# Mutational Analysis of a Minibinder Against a DUF1659 Domain-Containing Protein from *Anaerovibrio*

The target was a DUF1659 domain-containing protein from *Anaerovibrio*, and the site considered here poses a mixed chemical problem. Greasy side chains from a helical segment and a neighboring strand lie close to charged lysines and aspartates, and the strand also exposes backbone groups that can form hydrogen bonds. A binder must therefore cover the hydrophobic patches without burying charge unpaired, and must satisfy polar groups without losing close packing. The binder studied was a minibinder of 81 residues.

Target sequence: MAIRETKSSALKLALITGTDNEGDHILLYKTINGFDTAISDADMKSIGDKLAGLYNYPNEDVLRIDTHVLKKAA

Starting binder sequence: SEEEEEELSEEERRALEYFMREMEKRVPEEELKEMRKQAVKLLKKKKDPEKVMRNAVGILIIAKFAGKISALELLKQIVNQ

In the starting model, binder helix 4 supplied much of the contact. V52 and N55 lay against target L54, I59 sat among target I47, K50 and L51, and I62 and A66 reached target D43. The loop after this helix placed K68 beside target D36 and I69 beside target G34. Helix 5 followed with L74 and Q77 against target I32 and I78 against target L51, and the chain ended at Q81, next to target K30. Each step below tested one or two mutations on the best design so far, called the baseline. The structures and the binding effects are both computed estimates, and only experiments could confirm them.

## 1. K68L

The first step replaced K68, in the loop after binder helix 4, with leucine. K68L is predicted to be harmful, and the starting design remained the baseline. The lysine had rested against target D36 and formed a salt bridge with it. Leucine kept contact with D36, gained a backbone-to-backbone hydrogen bond there, and also reached target F35 and I39. Elsewhere, binder I62 picked up a contact with target S46. The added hydrophobic contact did not make up the difference, probably because leucine has no charge with which to pair the aspartate.

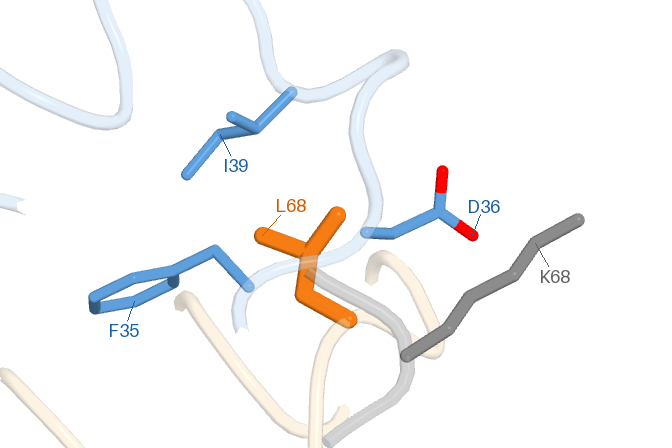
Close-up of K68L, with the old side chain in gray, the new one in orange and target residues F35, D36 and I39 in blue. The close-ups each come from a single predicted structure, whose polar contacts are dashed; the discussion ignores those that don't recur across predictions.

## 2. I69V

The next residue along the same loop, I69, was changed to valine. I69V is predicted to boost binding, and it was carried forward into a new baseline. The isoleucine had packed against target G34, a residue with no side chain to offer. The valine instead lay against the aromatic ring of target F35. The likely reason for the gain is that a slightly smaller aliphatic side chain found a larger hydrophobic partner.

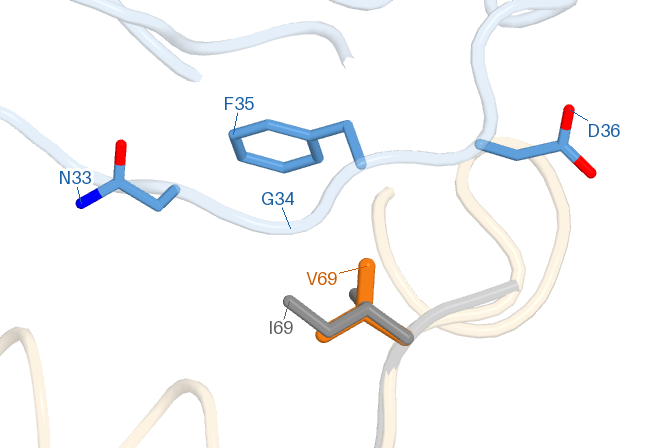
Close-up of I69V, with target residues N33, G34, F35 and D36.

## 3. K51R and V69A

This step paired K51R, in binder helix 4, with V69A, in the loop just modified. Together the two mutations came out behind in the prediction, so the baseline kept K51 and V69. Arginine at position 51 preserved the side-chain hydrogen bond to the backbone of target G53 but lost the lysine's packing against that residue. Alanine at position 69 gave up the contact with target F35 and only grazed target G34. Alanine's small side chain may have left F35 poorly covered, but since both positions changed at once, the loss cannot be assigned to either.

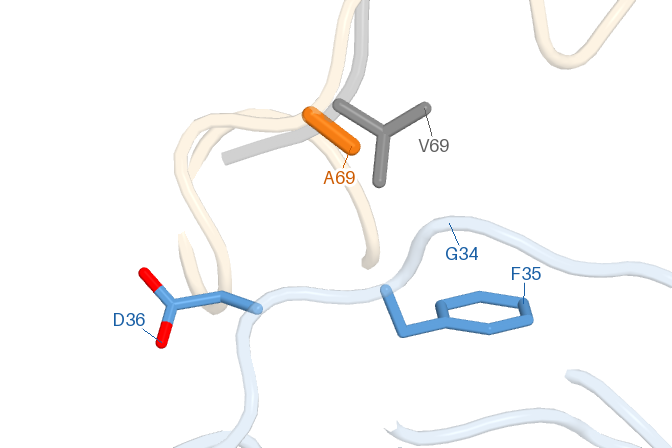
Close-up of V69A, with target residues G34, F35 and D36.

## 4. G58A and I59W

Two neighbors in binder helix 4 were changed together, G58 to alanine and I59 to tryptophan. The pair is strongly disfavored by the calculation, and the baseline was unchanged. Before the step, G58 made only slight contact with target K50, whereas I59 was packed among target I47, K50 and L51. Afterwards the model no longer placed the binder reliably on the target, so no new contacts can be read from it. Tryptophan is much bulkier than isoleucine and may not have fitted in that space, although the contribution of G58A was not separated.

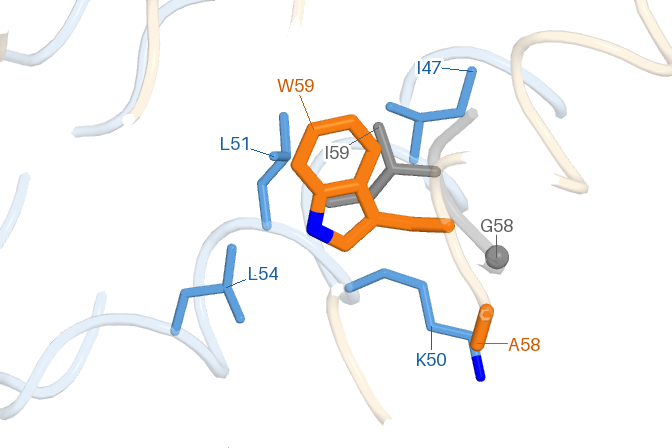
Close-up of I59W and G58A, with target residues I47, K50, L51 and L54.

## 5. Q77W

Q77, in binder helix 5, was replaced by tryptophan. Q77W is a far poorer predicted binder, and the baseline stayed as it was. The glutamine had done two jobs: it lay against target I32 and N33, and its side chain formed a hydrogen bond to the backbone of N33. With tryptophan the binding pose again became unreliable, leaving no trustworthy contacts to compare. The size of the new side chain is a plausible cause, since glutamine had fitted there with both jobs intact.

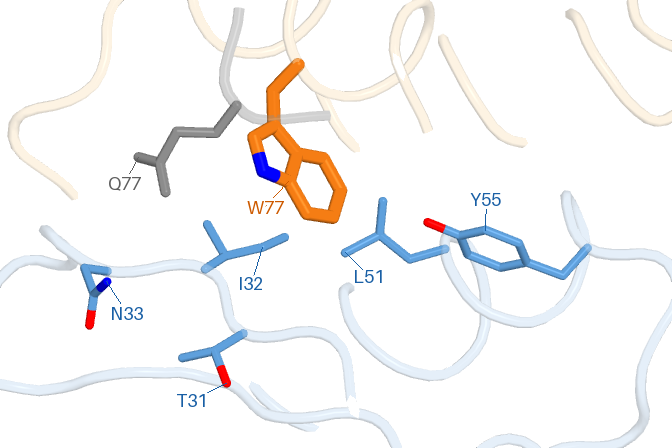
Close-up of Q77W, with target residues T31, I32, N33, L51 and Y55.

## 6. K46F and Q81N

K46, in the loop before binder helix 4, became phenylalanine, and Q81, the last residue of the binder, became asparagine. The combination is predicted to be harmless but no improvement, and neither mutation was kept. K46 had used its side chain to hydrogen-bond the backbone of target L54. F46 gave that up and packed against target L54 and Y55 instead. N81 retained everything Q81 had been doing: a hydrogen bond from its own backbone to target K30, packing on K30, and a side-chain hydrogen bond to the backbone of target T31. Binder A63 also came to rest on target F35. At position 46, hydrophobic contact may simply have replaced the lost polar one.

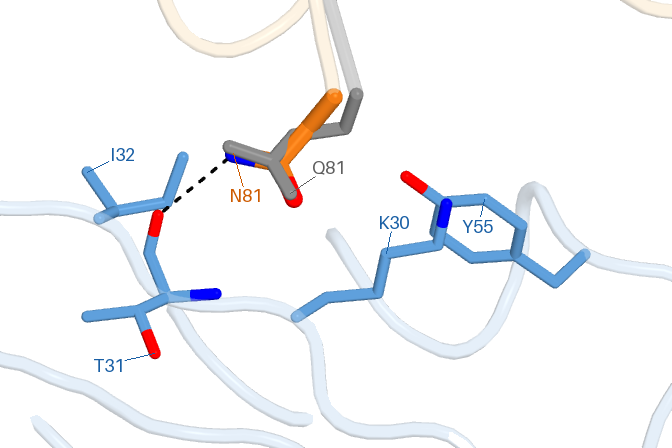
Close-up of Q81N, with target residues K30, T31, I32 and Y55.

## 7. Q77E

Position 77 in binder helix 5 was tested again, this time with glutamate. Q77E is predicted to diminish binding by a large margin, and Q77 stayed in the baseline. The two side chains are nearly the same size, and the glutamate was still modelled against target I32 with its hydrogen bond to the backbone of target N33. Only the packing on N33 disappeared. That small change in contacts hardly accounts for so large an effect. The negative charge, placed beside a hydrophobic isoleucine, is the likelier culprit.

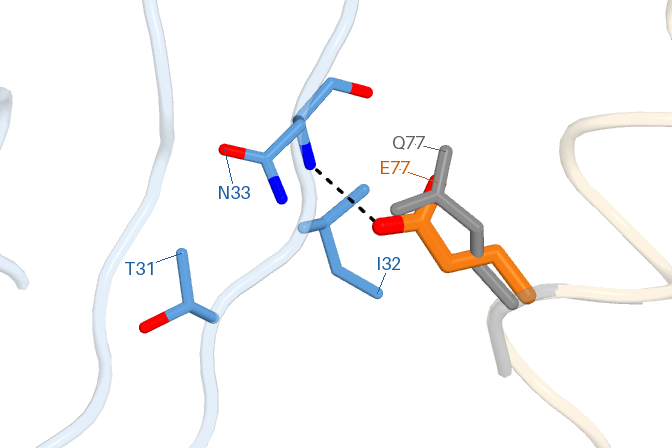
Close-up of Q77E, with target residues T31, I32 and N33.

## 8. A56T and L74I

A56T, in binder helix 4, was combined with L74I, in binder helix 5. The pair came out ahead in the prediction, and both mutations entered the new baseline. A56 had made no lasting contact with the target, and T56 merely grazed target L54. The clearer change was at position 74, where leucine had touched target I32 and F35 only lightly and isoleucine packed firmly against both. Binder A63 also settled on F35. Isoleucine, branched close to the backbone, may fill this spot better than leucine, but the two mutations were never tested apart and the credit must be shared.

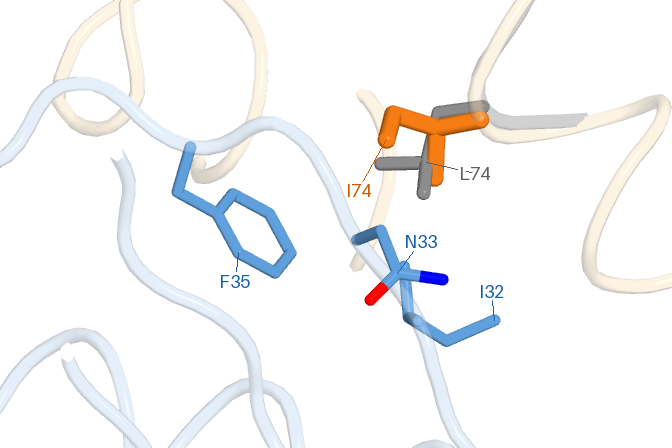
Close-up of L74I, with target residues I32, N33 and F35.

## 9. Q81Y

The terminal Q81 was exchanged for tyrosine. Q81Y is strongly disfavored by the calculation, and Q81 was retained. The glutamine in this baseline packed on target K30 and I32, with its backbone hydrogen-bonded to K30 and its side chain to the backbone of target T31. Tyrosine kept the T31 hydrogen bond and widened the packing to include T31 and Y55, yet lost the backbone hydrogen bond to K30. Its bulk may have pushed the end of the chain out of position, a cost that the extra contacts did not repay.

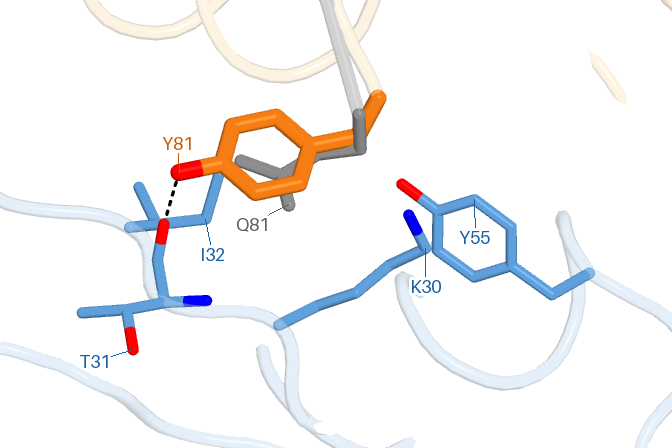
Close-up of Q81Y, with target residues K30, T31, I32 and Y55.

## 10. K47E

K47, in the loop before binder helix 4, was changed to glutamate, reversing its charge. K47E made no real difference to predicted binding, and the baseline was left alone. Neither the lysine nor the glutamate held any steady contact with the target, which fits the neutral result.

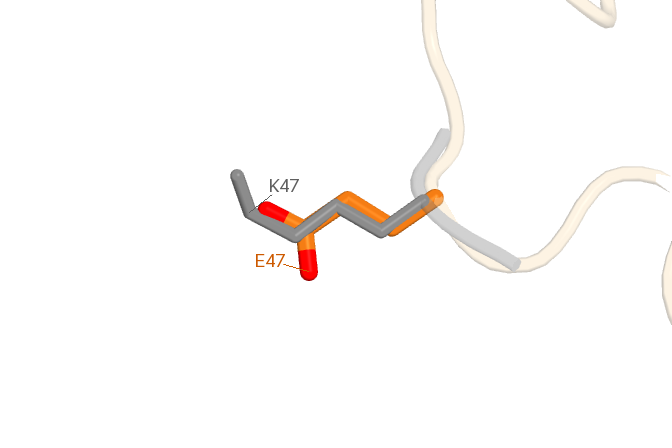
Close-up of K47E, where no target residue is close enough to be drawn.

## 11. G67I and V69Y

Here G67, at the end of binder helix 4, became isoleucine while V69, in the following loop, became tyrosine. This double mutant is a much poorer predicted binder, and the baseline held. G67 had only brushed target D36, but I67 packed on target G34 and F35. Y69 moved away from F35 to lie against target N33 and G34. New backbone hydrogen bonds linked binder A66 to D36 and K68 to G34. Against these gains, A63 and I74 both lost F35, and Q81 lost target I32. Two larger side chains probably forced the loop to shift, though the step cannot show which mattered more.

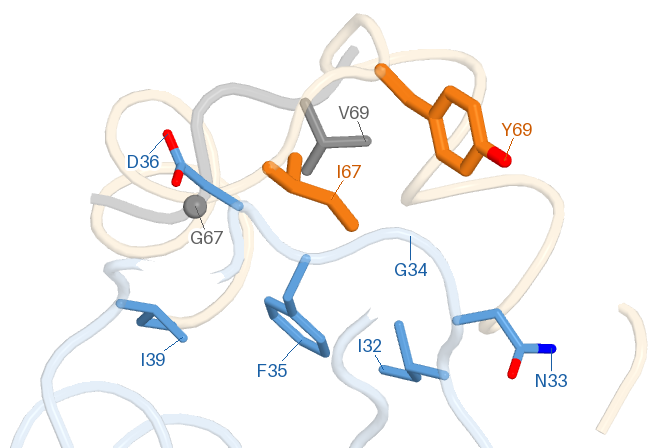
Close-up of G67I and V69Y, with target residues I32, N33, G34, F35, D36 and I39.

## 12. G58E

G58, in binder helix 4, was replaced by glutamate. The prediction for G58E was level with the baseline, which was kept. Where glycine had scarcely met target K50, glutamate packed on it and formed a salt bridge. Such a contact looks attractive, but the cost of stripping water from both charges may have cancelled its benefit.

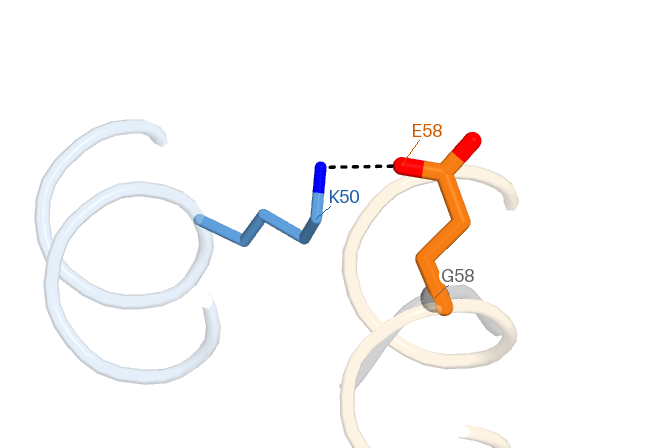
Close-up of G58E, with target residue K50.

## 13. Q81N

Q81N, seen earlier beside K46F, was now tested alone. By itself it is predicted to be harmless, with no gain to carry forward. Asparagine kept the backbone hydrogen bond to target K30, the packing on K30 and the side-chain hydrogen bond to the backbone of target T31. It lost only the contact with target I32. The shorter amide side chain evidently preserved the main polar features of this position.

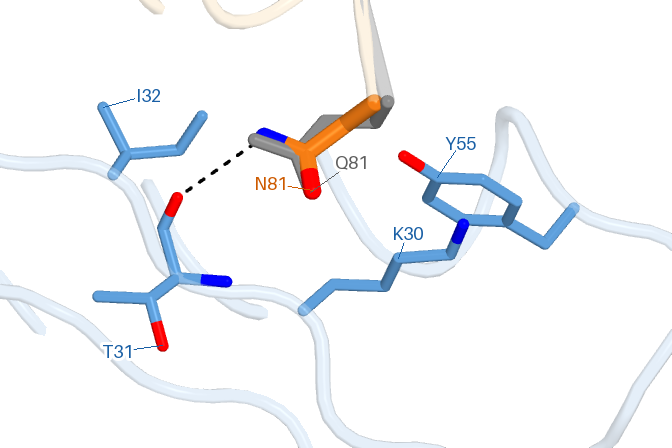
Close-up of Q81N, with target residues K30, T31, I32 and Y55.

## 14. V40A

V40, in binder helix 3, was trimmed to alanine. V40A left predicted binding essentially unchanged, and V40 remained. Neither side chain made steady contact with the target, so little direct effect on the interface would be expected.

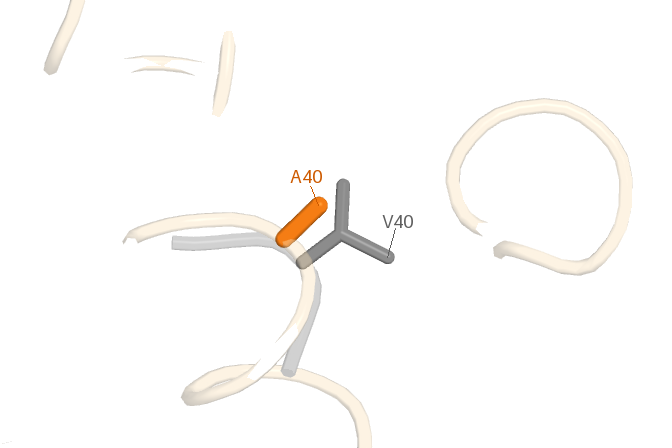
Close-up of V40A, where no target residue is close enough to be drawn.

## 15. G58E and Q81N

This step joined two mutations already examined singly, G58E in binder helix 4 and Q81N at the chain end. Together they are again neutral in the prediction, and neither was adopted. E58 formed the same salt bridge with target K50, and N81 kept its hydrogen bonds to target K30 and T31 while losing the contact with target I32. The combination behaved as the separate results would suggest, with no sign that one change helped the other.

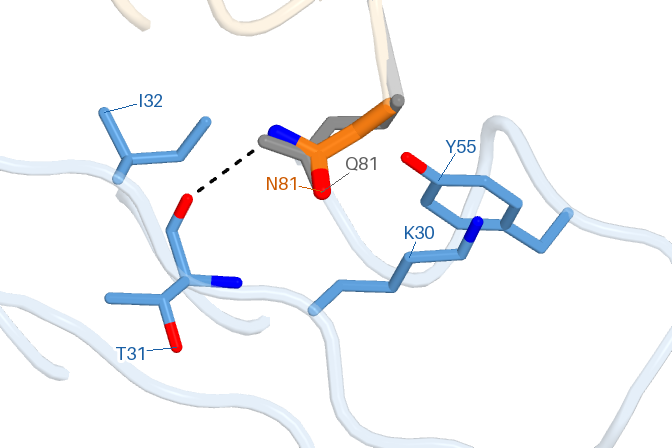
Close-up of Q81N, with target residues K30, T31, I32 and Y55.

## 16. G67Q

Finally, G67 at the end of binder helix 4 was changed to glutamine. G67Q is predicted to be harmful, and the baseline stood. Glycine had made slight contact with target D36, and glutamine made no steady contact with the target at all. A larger side chain may disturb this tight region next to the loop, but the contacts alone do not settle the matter.

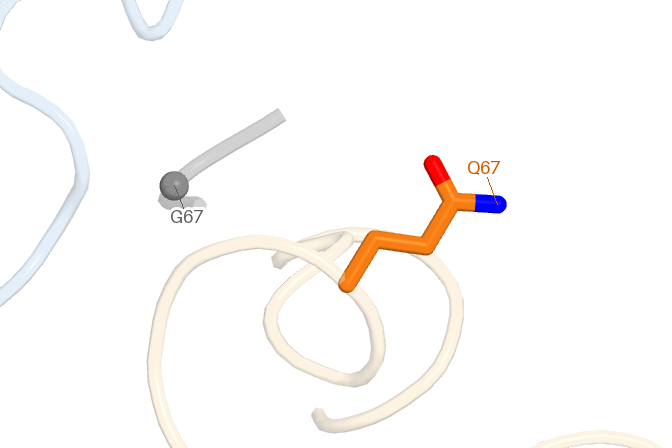
Close-up of G67Q, with the old binder laid onto the new pose and no target residue close enough to be drawn.

## The final design

The best design overall was the baseline set at the eighth step, which differs from the start by I69V, A56T and L74I. It is predicted to be a far better binder than the starting design, and its interface was modelled with confidence.

Final binder sequence: SEEEEEELSEEERRALEYFMREMEKRVPEEELKEMRKQAVKLLKKKKDPEKVMRNTVGILIIAKFAGKVSALEILKQIVNQ

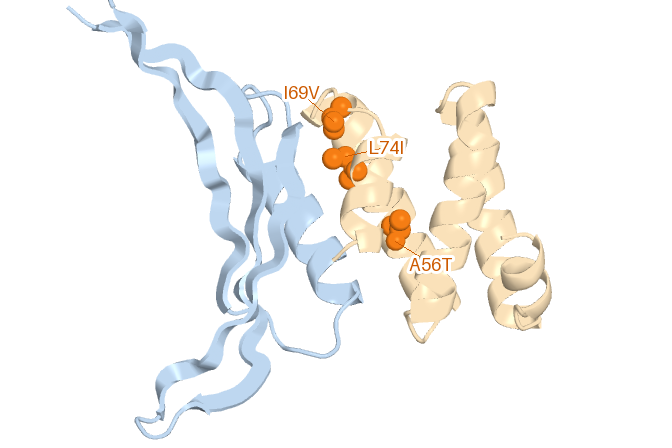
The whole final complex, with the target in pale blue, the binder in pale orange and the side chains that differ from the start as orange spheres.

## What this target wants from a binder

The predictions favor a binder that covers the hydrophobic patches with aliphatic side chains of fitting size and meets the strand with neutral polar ones. In helix 4, I59 sits among target I47, K50 and L51, and tryptophan there, tested only with G58A, went with a large predicted loss. Around target F35, valine at position 69 was favored over isoleucine. Alanine and tyrosine at 69 appeared only in losing pairs, so the case against them is suggestive. Isoleucine at 74 covers both I32 and F35, though its benefit was never separated from that of A56T.

Polar positions need equal care. Position 68 favors a positive charge facing target D36 over leucine. Position 77 calls for glutamine, which is neutral and able to hydrogen-bond the backbone of target N33; both a bulky aromatic and a negative charge were heavily disfavored. At position 81 a small amide suffices, since asparagine matched glutamine while tyrosine did not. Glycine is the safest choice at 67, where glutamine was harmful alone and isoleucine was part of a poor pair.

Two habits are worth avoiding. One is counting contacts as if each were a gain: K68L and Q81Y both added packing and were still predicted to bind less well, and the new salt bridge of G58E brought no benefit. The other is expecting much from positions that do not touch the target, as the neutral results for K47E and V40A illustrate.